The starting design was a nanobody (VHH) directed at an ArsR family transcriptional regulator from Rhodocyclales, and it had no well-defined way of sitting on that target. Every structure and effect described here comes from computational prediction and assessment of the interface, not from measurement.

The target sequence, which may be one domain of the protein: MSTTAEREATRIRRRAILSVLLFADVQTMPVRRLRDELEALYGQVVTVDRVRADVLWLADVGLVRAGADVAALTEDGRDVVLERKPMPGEA

The starting nanobody: QLQLVESGGGLVQAGGSMRLSCAASGTISGLAIGWHRQAPGKQRELVAKIFKGRTAYDDSVKGRFTISRDNTKNTVYLQMNSLKVEDTAVYYCAADDEGGGIPKYWGQGTQVTVSS

Residues are numbered sequentially along each chain, not by an antibody scheme, and CDR1 to CDR3 are the nanobody's variable loops. In each round, a script made swaps in the best nanobody so far, called the incumbent. Swaps were carried forward only when the variant outperformed it.

Round 1 tried K52M+D58E in CDR2, where neither original residue had a reliable target partner. The predicted effect was negative. Removing a positive charge and lengthening an acidic side chain left the nanobody's placement uncertain, so no contact could explain the decline.

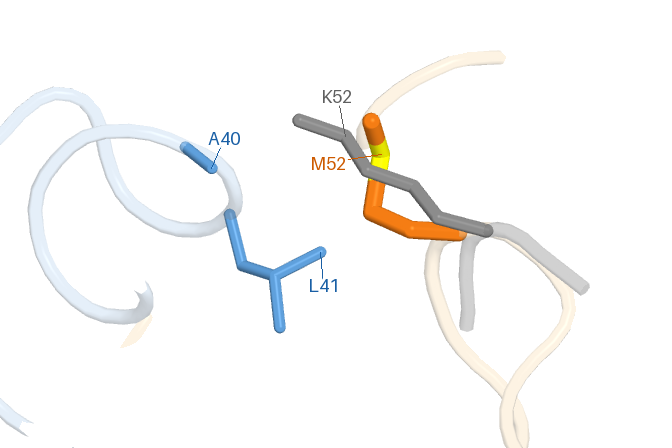
K52M is shown near target Ala40 and Leu41, with the old side chain gray, the new one orange and target residues blue. The close-ups each come from a single predicted structure, whose polar contacts are dashed; a bond that most other predictions lack is treated as absent in the text.

Round 2 moved to CDR3 with G99L+I102V, again at positions with no assignable contacts. Predicted binding was essentially unchanged. Adding a hydrophobic side chain and trimming another did not settle the complex, and the starting design stayed.

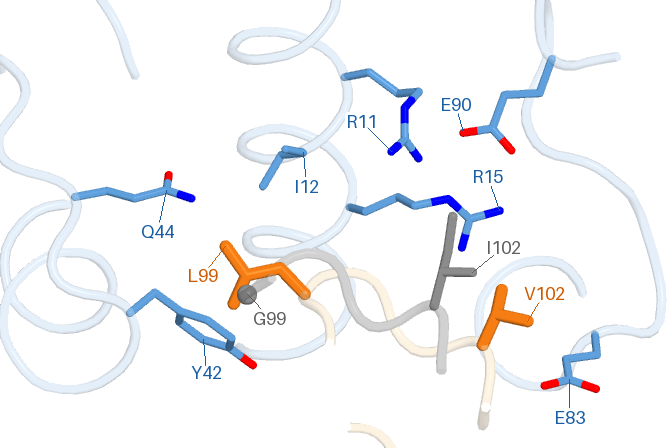
G99L+I102V is shown with target residues including Ile12, Arg15, Tyr42 and Gln44.

In round 3, K52Y+R54M replaced two basic CDR2 residues whose partners were unknown. The variant was a poorer predicted binder. Its orientation was also unresolved, leaving no structural explanation.

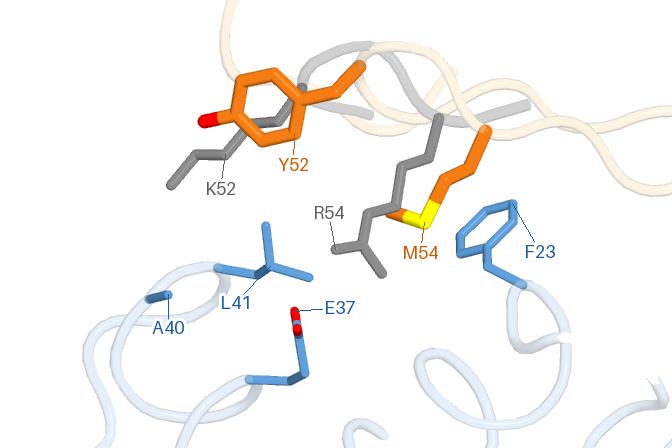
K52Y+R54M appears with target Phe23, Glu37, Ala40 and Leu41.

Round 4 tested K52R+G100L, still without dependable contacts for the old residues. Predicted affinity stayed about level. Keeping the CDR2 charge while adding bulk to CDR3 produced no clear docking, and neither swap was kept.

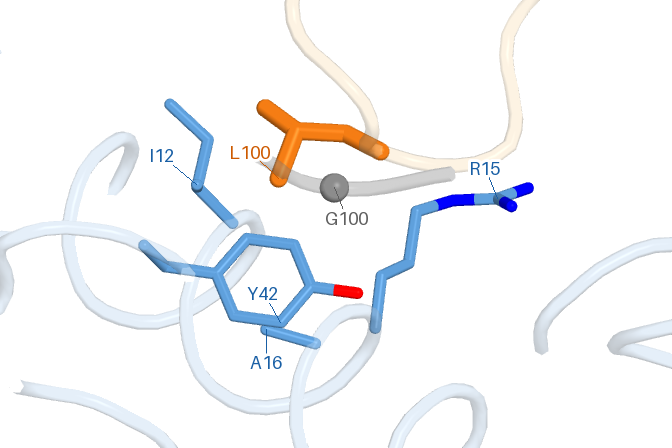
G100L is drawn with target Ile12, Arg15, Ala16 and Tyr42.

Round 5 introduced F51L+D96E, changing a CDR2 aromatic and a CDR3 acid, neither with established contacts. Predicted binding was improved, and the variant became the incumbent. The nanobody now took a definite position, with its Leu51 against target Phe23, Leu41 and Tyr42, a hydrophobic patch on helices, and its Glu96 hydrogen-bonded to that same tyrosine. Leucine may fit the patch more easily than a rigid ring, and glutamate reaches one carbon farther than aspartate, but this round could not divide the credit.

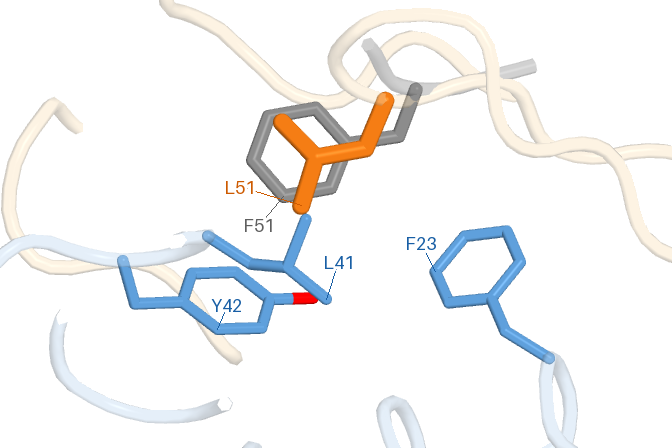
F51L is shown beside target Phe23, Leu41 and Tyr42.

Round 6 made A32L+D58E. Binder Ala32 in CDR1 had grazed target Tyr42, while Asp58 lay against target Leu82 and formed a salt bridge with Arg84. Predicted affinity fell. Leu32 only brushed target Ser19, Phe23 and Tyr42, and Glu58 lost the bridge. Hydrogen bonds from binder His36 to target Glu83 and from binder Glu96 to Tyr42 also disappeared, suggesting that the added bulk disturbed the fit.

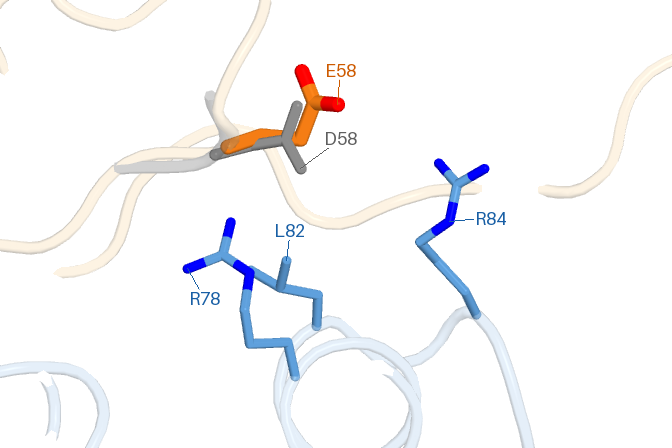
D58E appears with target Arg78, Leu82 and Arg84.

Round 7 applied G99F+G100M to CDR3. The backbone of Gly99 had hydrogen-bonded to Gln44 in a target loop, and Gly100 had lightly touched target Ile12 and Tyr42. The pair was expected to hurt binding. Both new side chains merely skimmed target Ile12, with Met100 also reaching Glu8, while the Gln44 bond and binder Glu96's bond to Tyr42 were lost. The loop apparently gave up well-placed polar contacts for very little packing.

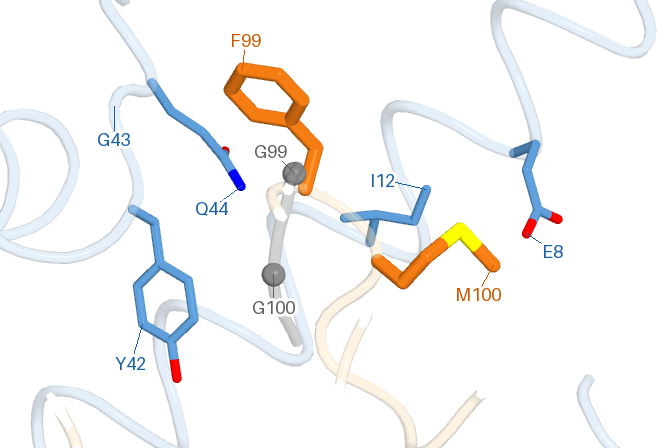
G99F+G100M is shown with target Glu8, Ile12, Tyr42, Gly43 and Gln44.

In round 8, G99P+G101S changed the glycine bonded to target Gln44 and another that loosely contacted target Ile12, Arg15, Ala16 and Tyr42. Predicted binding was reduced. Pro99 packed against target Ala16 and Tyr42 without the Gln44 bond, Ser101 found no lasting partner, and binder Glu98 came near the like-charged target Glu8. Binder Glu45, Leu46 and Glu96 lost their polar links to target Arg84, Leu82 and Tyr42, respectively. Such scattered losses suggest that reshaping CDR3 shifted the whole nanobody.

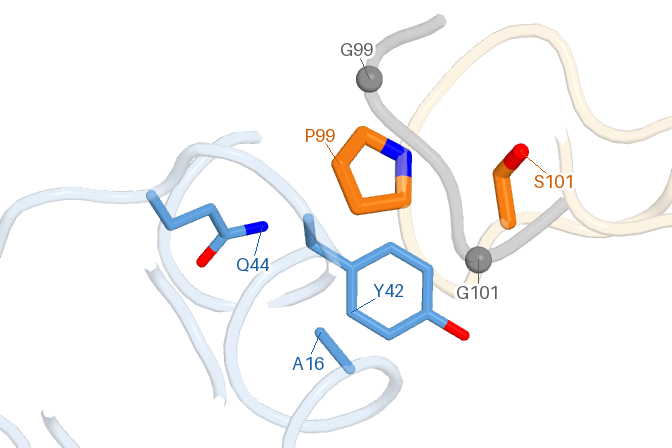
G99P+G101S is shown near target Ala16, Tyr42 and Gln44, with the old binder laid onto the new pose.

Round 9 tried I33V+E98P, at CDR1 and CDR3 positions that had no consistent contact with the target. This was a better predicted binder, and both swaps joined the incumbent. Val33 still had no partner and Pro98 only grazed target Tyr42, so contacts explain little. Proline may have steadied the loop, or losing an acid may have helped, but a contribution from valine cannot be excluded.

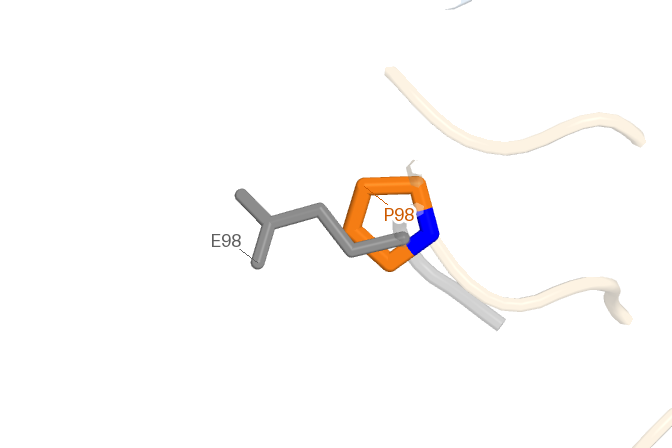
E98P is shown with no target residue close enough to draw.

Round 10 combined L51V+T55M in CDR2. Leu51 had nestled against target Phe23, Leu41 and Tyr42, and Thr55 had just reached Phe23. The predicted effect was negative. Val51 retained only Leu41, and Met55 made no stable contact. Valine was probably too short to span the patch, although either swap could have contributed.

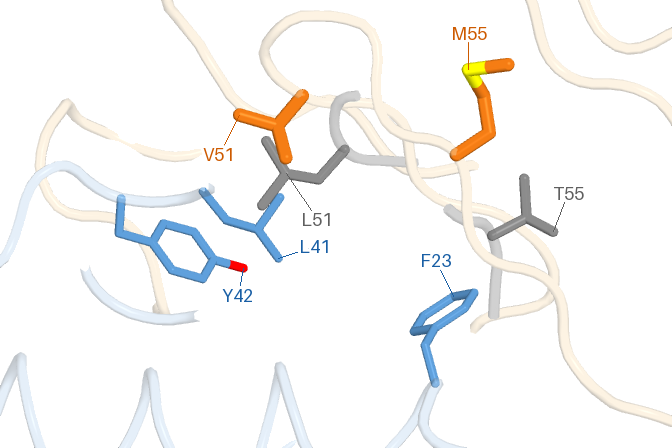
L51V+T55M is drawn with target Phe23, Leu41 and Tyr42.

Round 11 tested E96D+G99Y, replacing the residues hydrogen-bonded to target Tyr42 and Gln44, respectively. Predicted affinity fell. Tyr99 preserved the backbone bond to Gln44, but Asp96 lost steady contact, and binder Lys49 no longer bonded to target Ser19. That pattern cast suspicion on the shorter acid without isolating it.

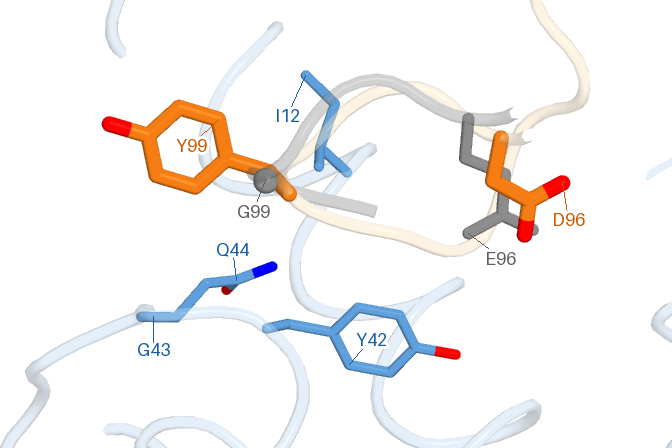
E96D+G99Y appears with target Ile12, Tyr42, Gly43 and Gln44.

Round 12 made G99P alone, at the backbone link to target Gln44. Predicted binding was sharply reduced. Binder Pro99 packed against target Tyr42 and Pro98 against Ile12, but the Gln44 bond vanished, binder Leu51 left target Phe23, and binder Glu96 approached the like-charged target Glu83. Proline lacks a backbone amide hydrogen and restricts backbone angles, and either property could have spoiled the loop's fit.

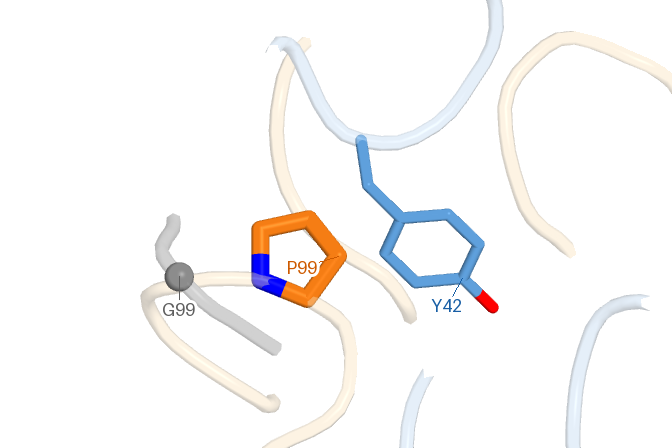
G99P is shown beside target Tyr42, with the old binder laid onto the new pose.

Round 13 paired L51I+G101W. Leu51 had covered the hydrophobic patch, while Gly101 had brushed target Arg15, Ala16 and Tyr42. The result was a much poorer predicted binder. Ile51 kept the same partners and Trp101 gained packing against target Arg15 and Val81, so the contacts do not account for the drop. Strain from the large ring or from isoleucine's different branching is possible.

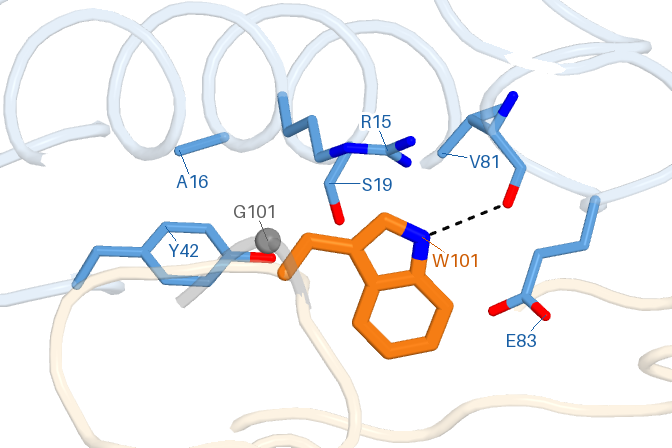
G101W is drawn with target residues including Arg15, Ala16, Tyr42 and Val81.

Round 14 changed only that lightly contacting glycine, with G101I. The swap was expected to hurt. Ile101 rested against target Ile12, Arg15, Ala16 and Tyr42, but binder Gly99 lost its bond to Gln44. Since the serine and tryptophan variants had also fared badly, position 101 may need glycine's small size or backbone freedom more than extra packing.

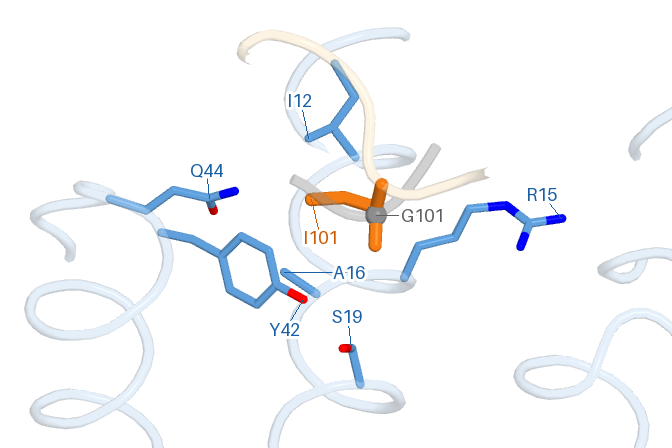
G101I appears with target residues including Ile12, Arg15, Tyr42 and Gln44.

Round 15 reversed a CDR2 charge with K49E. Lys49 had hydrogen-bonded to target Ser19 and lain against Phe23. Predicted affinity fell steeply, and the nanobody could no longer be placed reliably. Lysine offers a long hydrocarbon stem for the aromatic ring and a hydrogen-bond donor for the serine, a combination that the shorter, acidic glutamate probably could not replace.

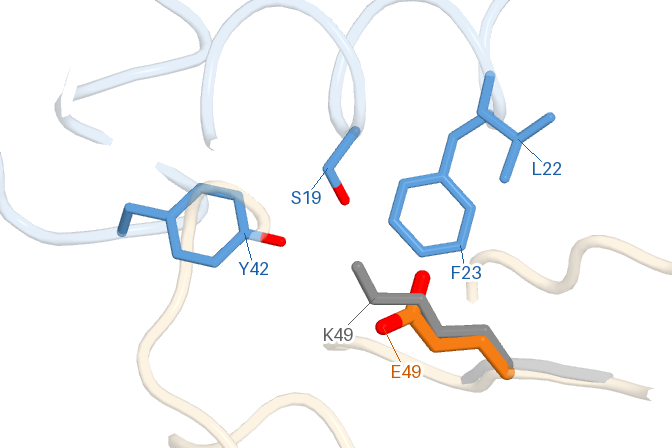
K49E is shown near target Ser19, Leu22, Phe23 and Tyr42, with the variant laid onto the earlier design's pose.

Round 16 tried E96D by itself, shortening the acid bonded to target Tyr42. The predicted effect was strongly negative. Asp96 made only glancing contact with the tyrosine, and binder Lys49 again lost its bond to Ser19. Because the charge was unchanged, reach appears to be what matters here.

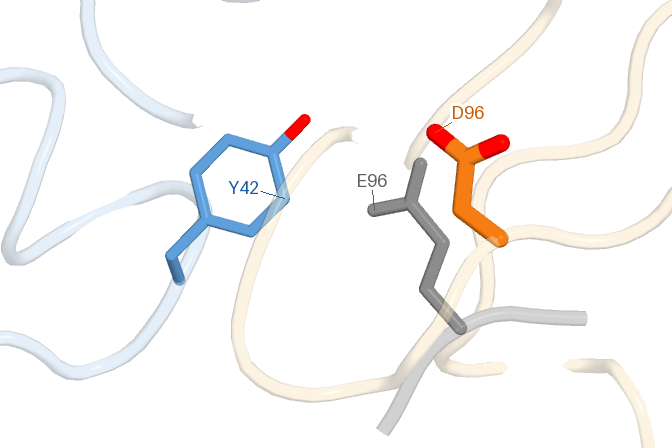
E96D is drawn beside target Tyr42.

In round 17, L51F+P98D replaced the leucine on the hydrophobic patch and the proline grazing target Tyr42. Predicted binding was greatly reduced. The complex lost its defined arrangement even though binder Glu96 remained. This fits a preference for leucine at position 51, but the acid at 98 could also be responsible.

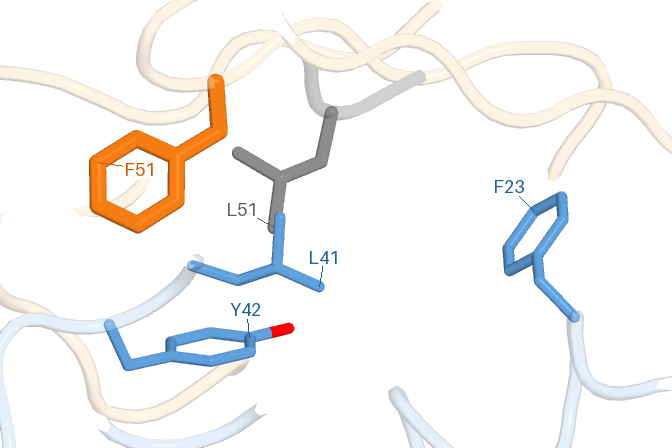
L51F appears with target Phe23, Leu41 and Tyr42.

Round 18 made I102P in CDR3, where isoleucine had leaned on target Arg15. Predicted affinity rose, and the variant became the incumbent. Pro102 leaned on the same arginine, so no new partner explained the gain. Proline may have held this part of the loop in a suitable shape while preserving a nonpolar contact.

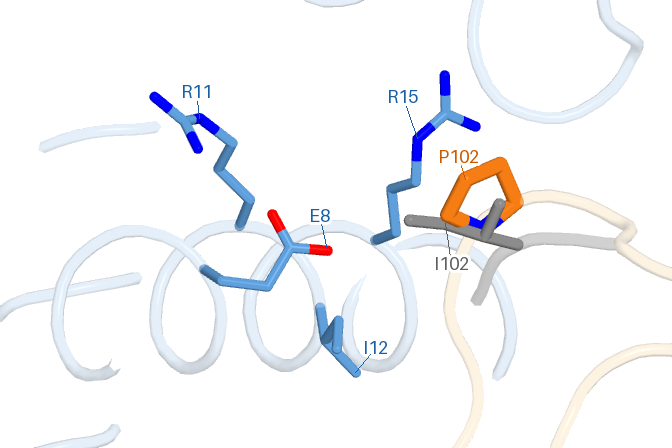
I102P is shown with target Glu8, Arg11, Ile12 and Arg15.

Round 19 tested R54K+A56I in CDR2. Arg54 had packed against target Phe23 and Leu41 and formed a salt bridge with Glu37, while Ala56 sat on target Leu22 and Phe23. The pair was expected to help and was kept. Lys54 retained only Phe23, and Ile56 had the same partners as alanine. In the binder's framework, His36 gained a hydrogen bond and Leu46 gained packing with target Glu83, while Glu45 lost its bridge to target Arg84. Fuller hydrophobic coverage by isoleucine may have outweighed the lost salt bridges, though the swaps were not tested separately.

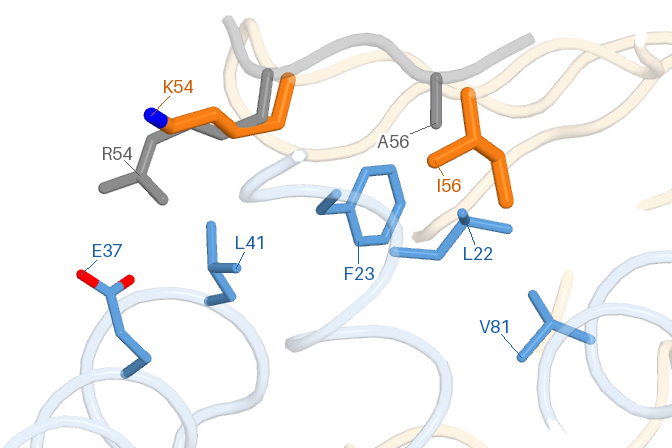
R54K+A56I is drawn with target Leu22, Phe23, Glu37, Leu41 and Val81.

That incumbent was the best design overall, carrying I33V+F51L+R54K+A56I+D96E+E98P+I102P. It was a far better predicted binder than the starting nanobody and had a confidently modelled interface.

The final sequence: QLQLVESGGGLVQAGGSMRLSCAASGTISGLAVGWHRQAPGKQRELVAKILKGKTIYDDSVKGRFTISRDNTKNTVYLQMNSLKVEDTAVYYCAAEDPGGGPPKYWGQGTQVTVSS

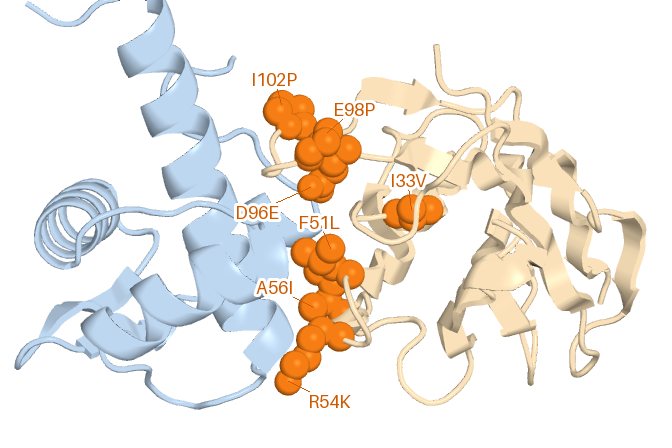
The whole final complex is shown with the target pale blue, the binder pale orange and side chains that differ from the start as orange spheres.

Against this target, the predictions favor a CDR2 that covers the hydrophobic surface of target Leu22, Phe23, Leu41 and Tyr42. On the binder, that means leucine at 51, isoleucine at 56 together with lysine at 54, and lysine at 49 to reach both target Phe23 and Ser19. Polar contacts surround this core: binder Lys52 bonds to the backbone of target Ala40, and binder Asp58 and Asp59 pair with target Arg84 and Arg78, respectively. The framework also supplies His36, bonded to target Glu83, and Leu46, joined backbone to backbone with target Leu82.

In CDR3, the predictions favor the reach of glutamate at 96, although its bond to target Tyr42 was not among the final model's clear contacts. They also favor glycine at 99 and 101, with the backbone of 99 meeting target Gln44. Proline suits 102, against target Arg15, and was accepted at 98 alongside valine at 33. The changes to avoid are reversing the charge at 49, shortening the acid at 96, and placing proline at 99 or bulk at 101. In the models, added packing in this loop did not pay when it cost an existing hydrogen bond.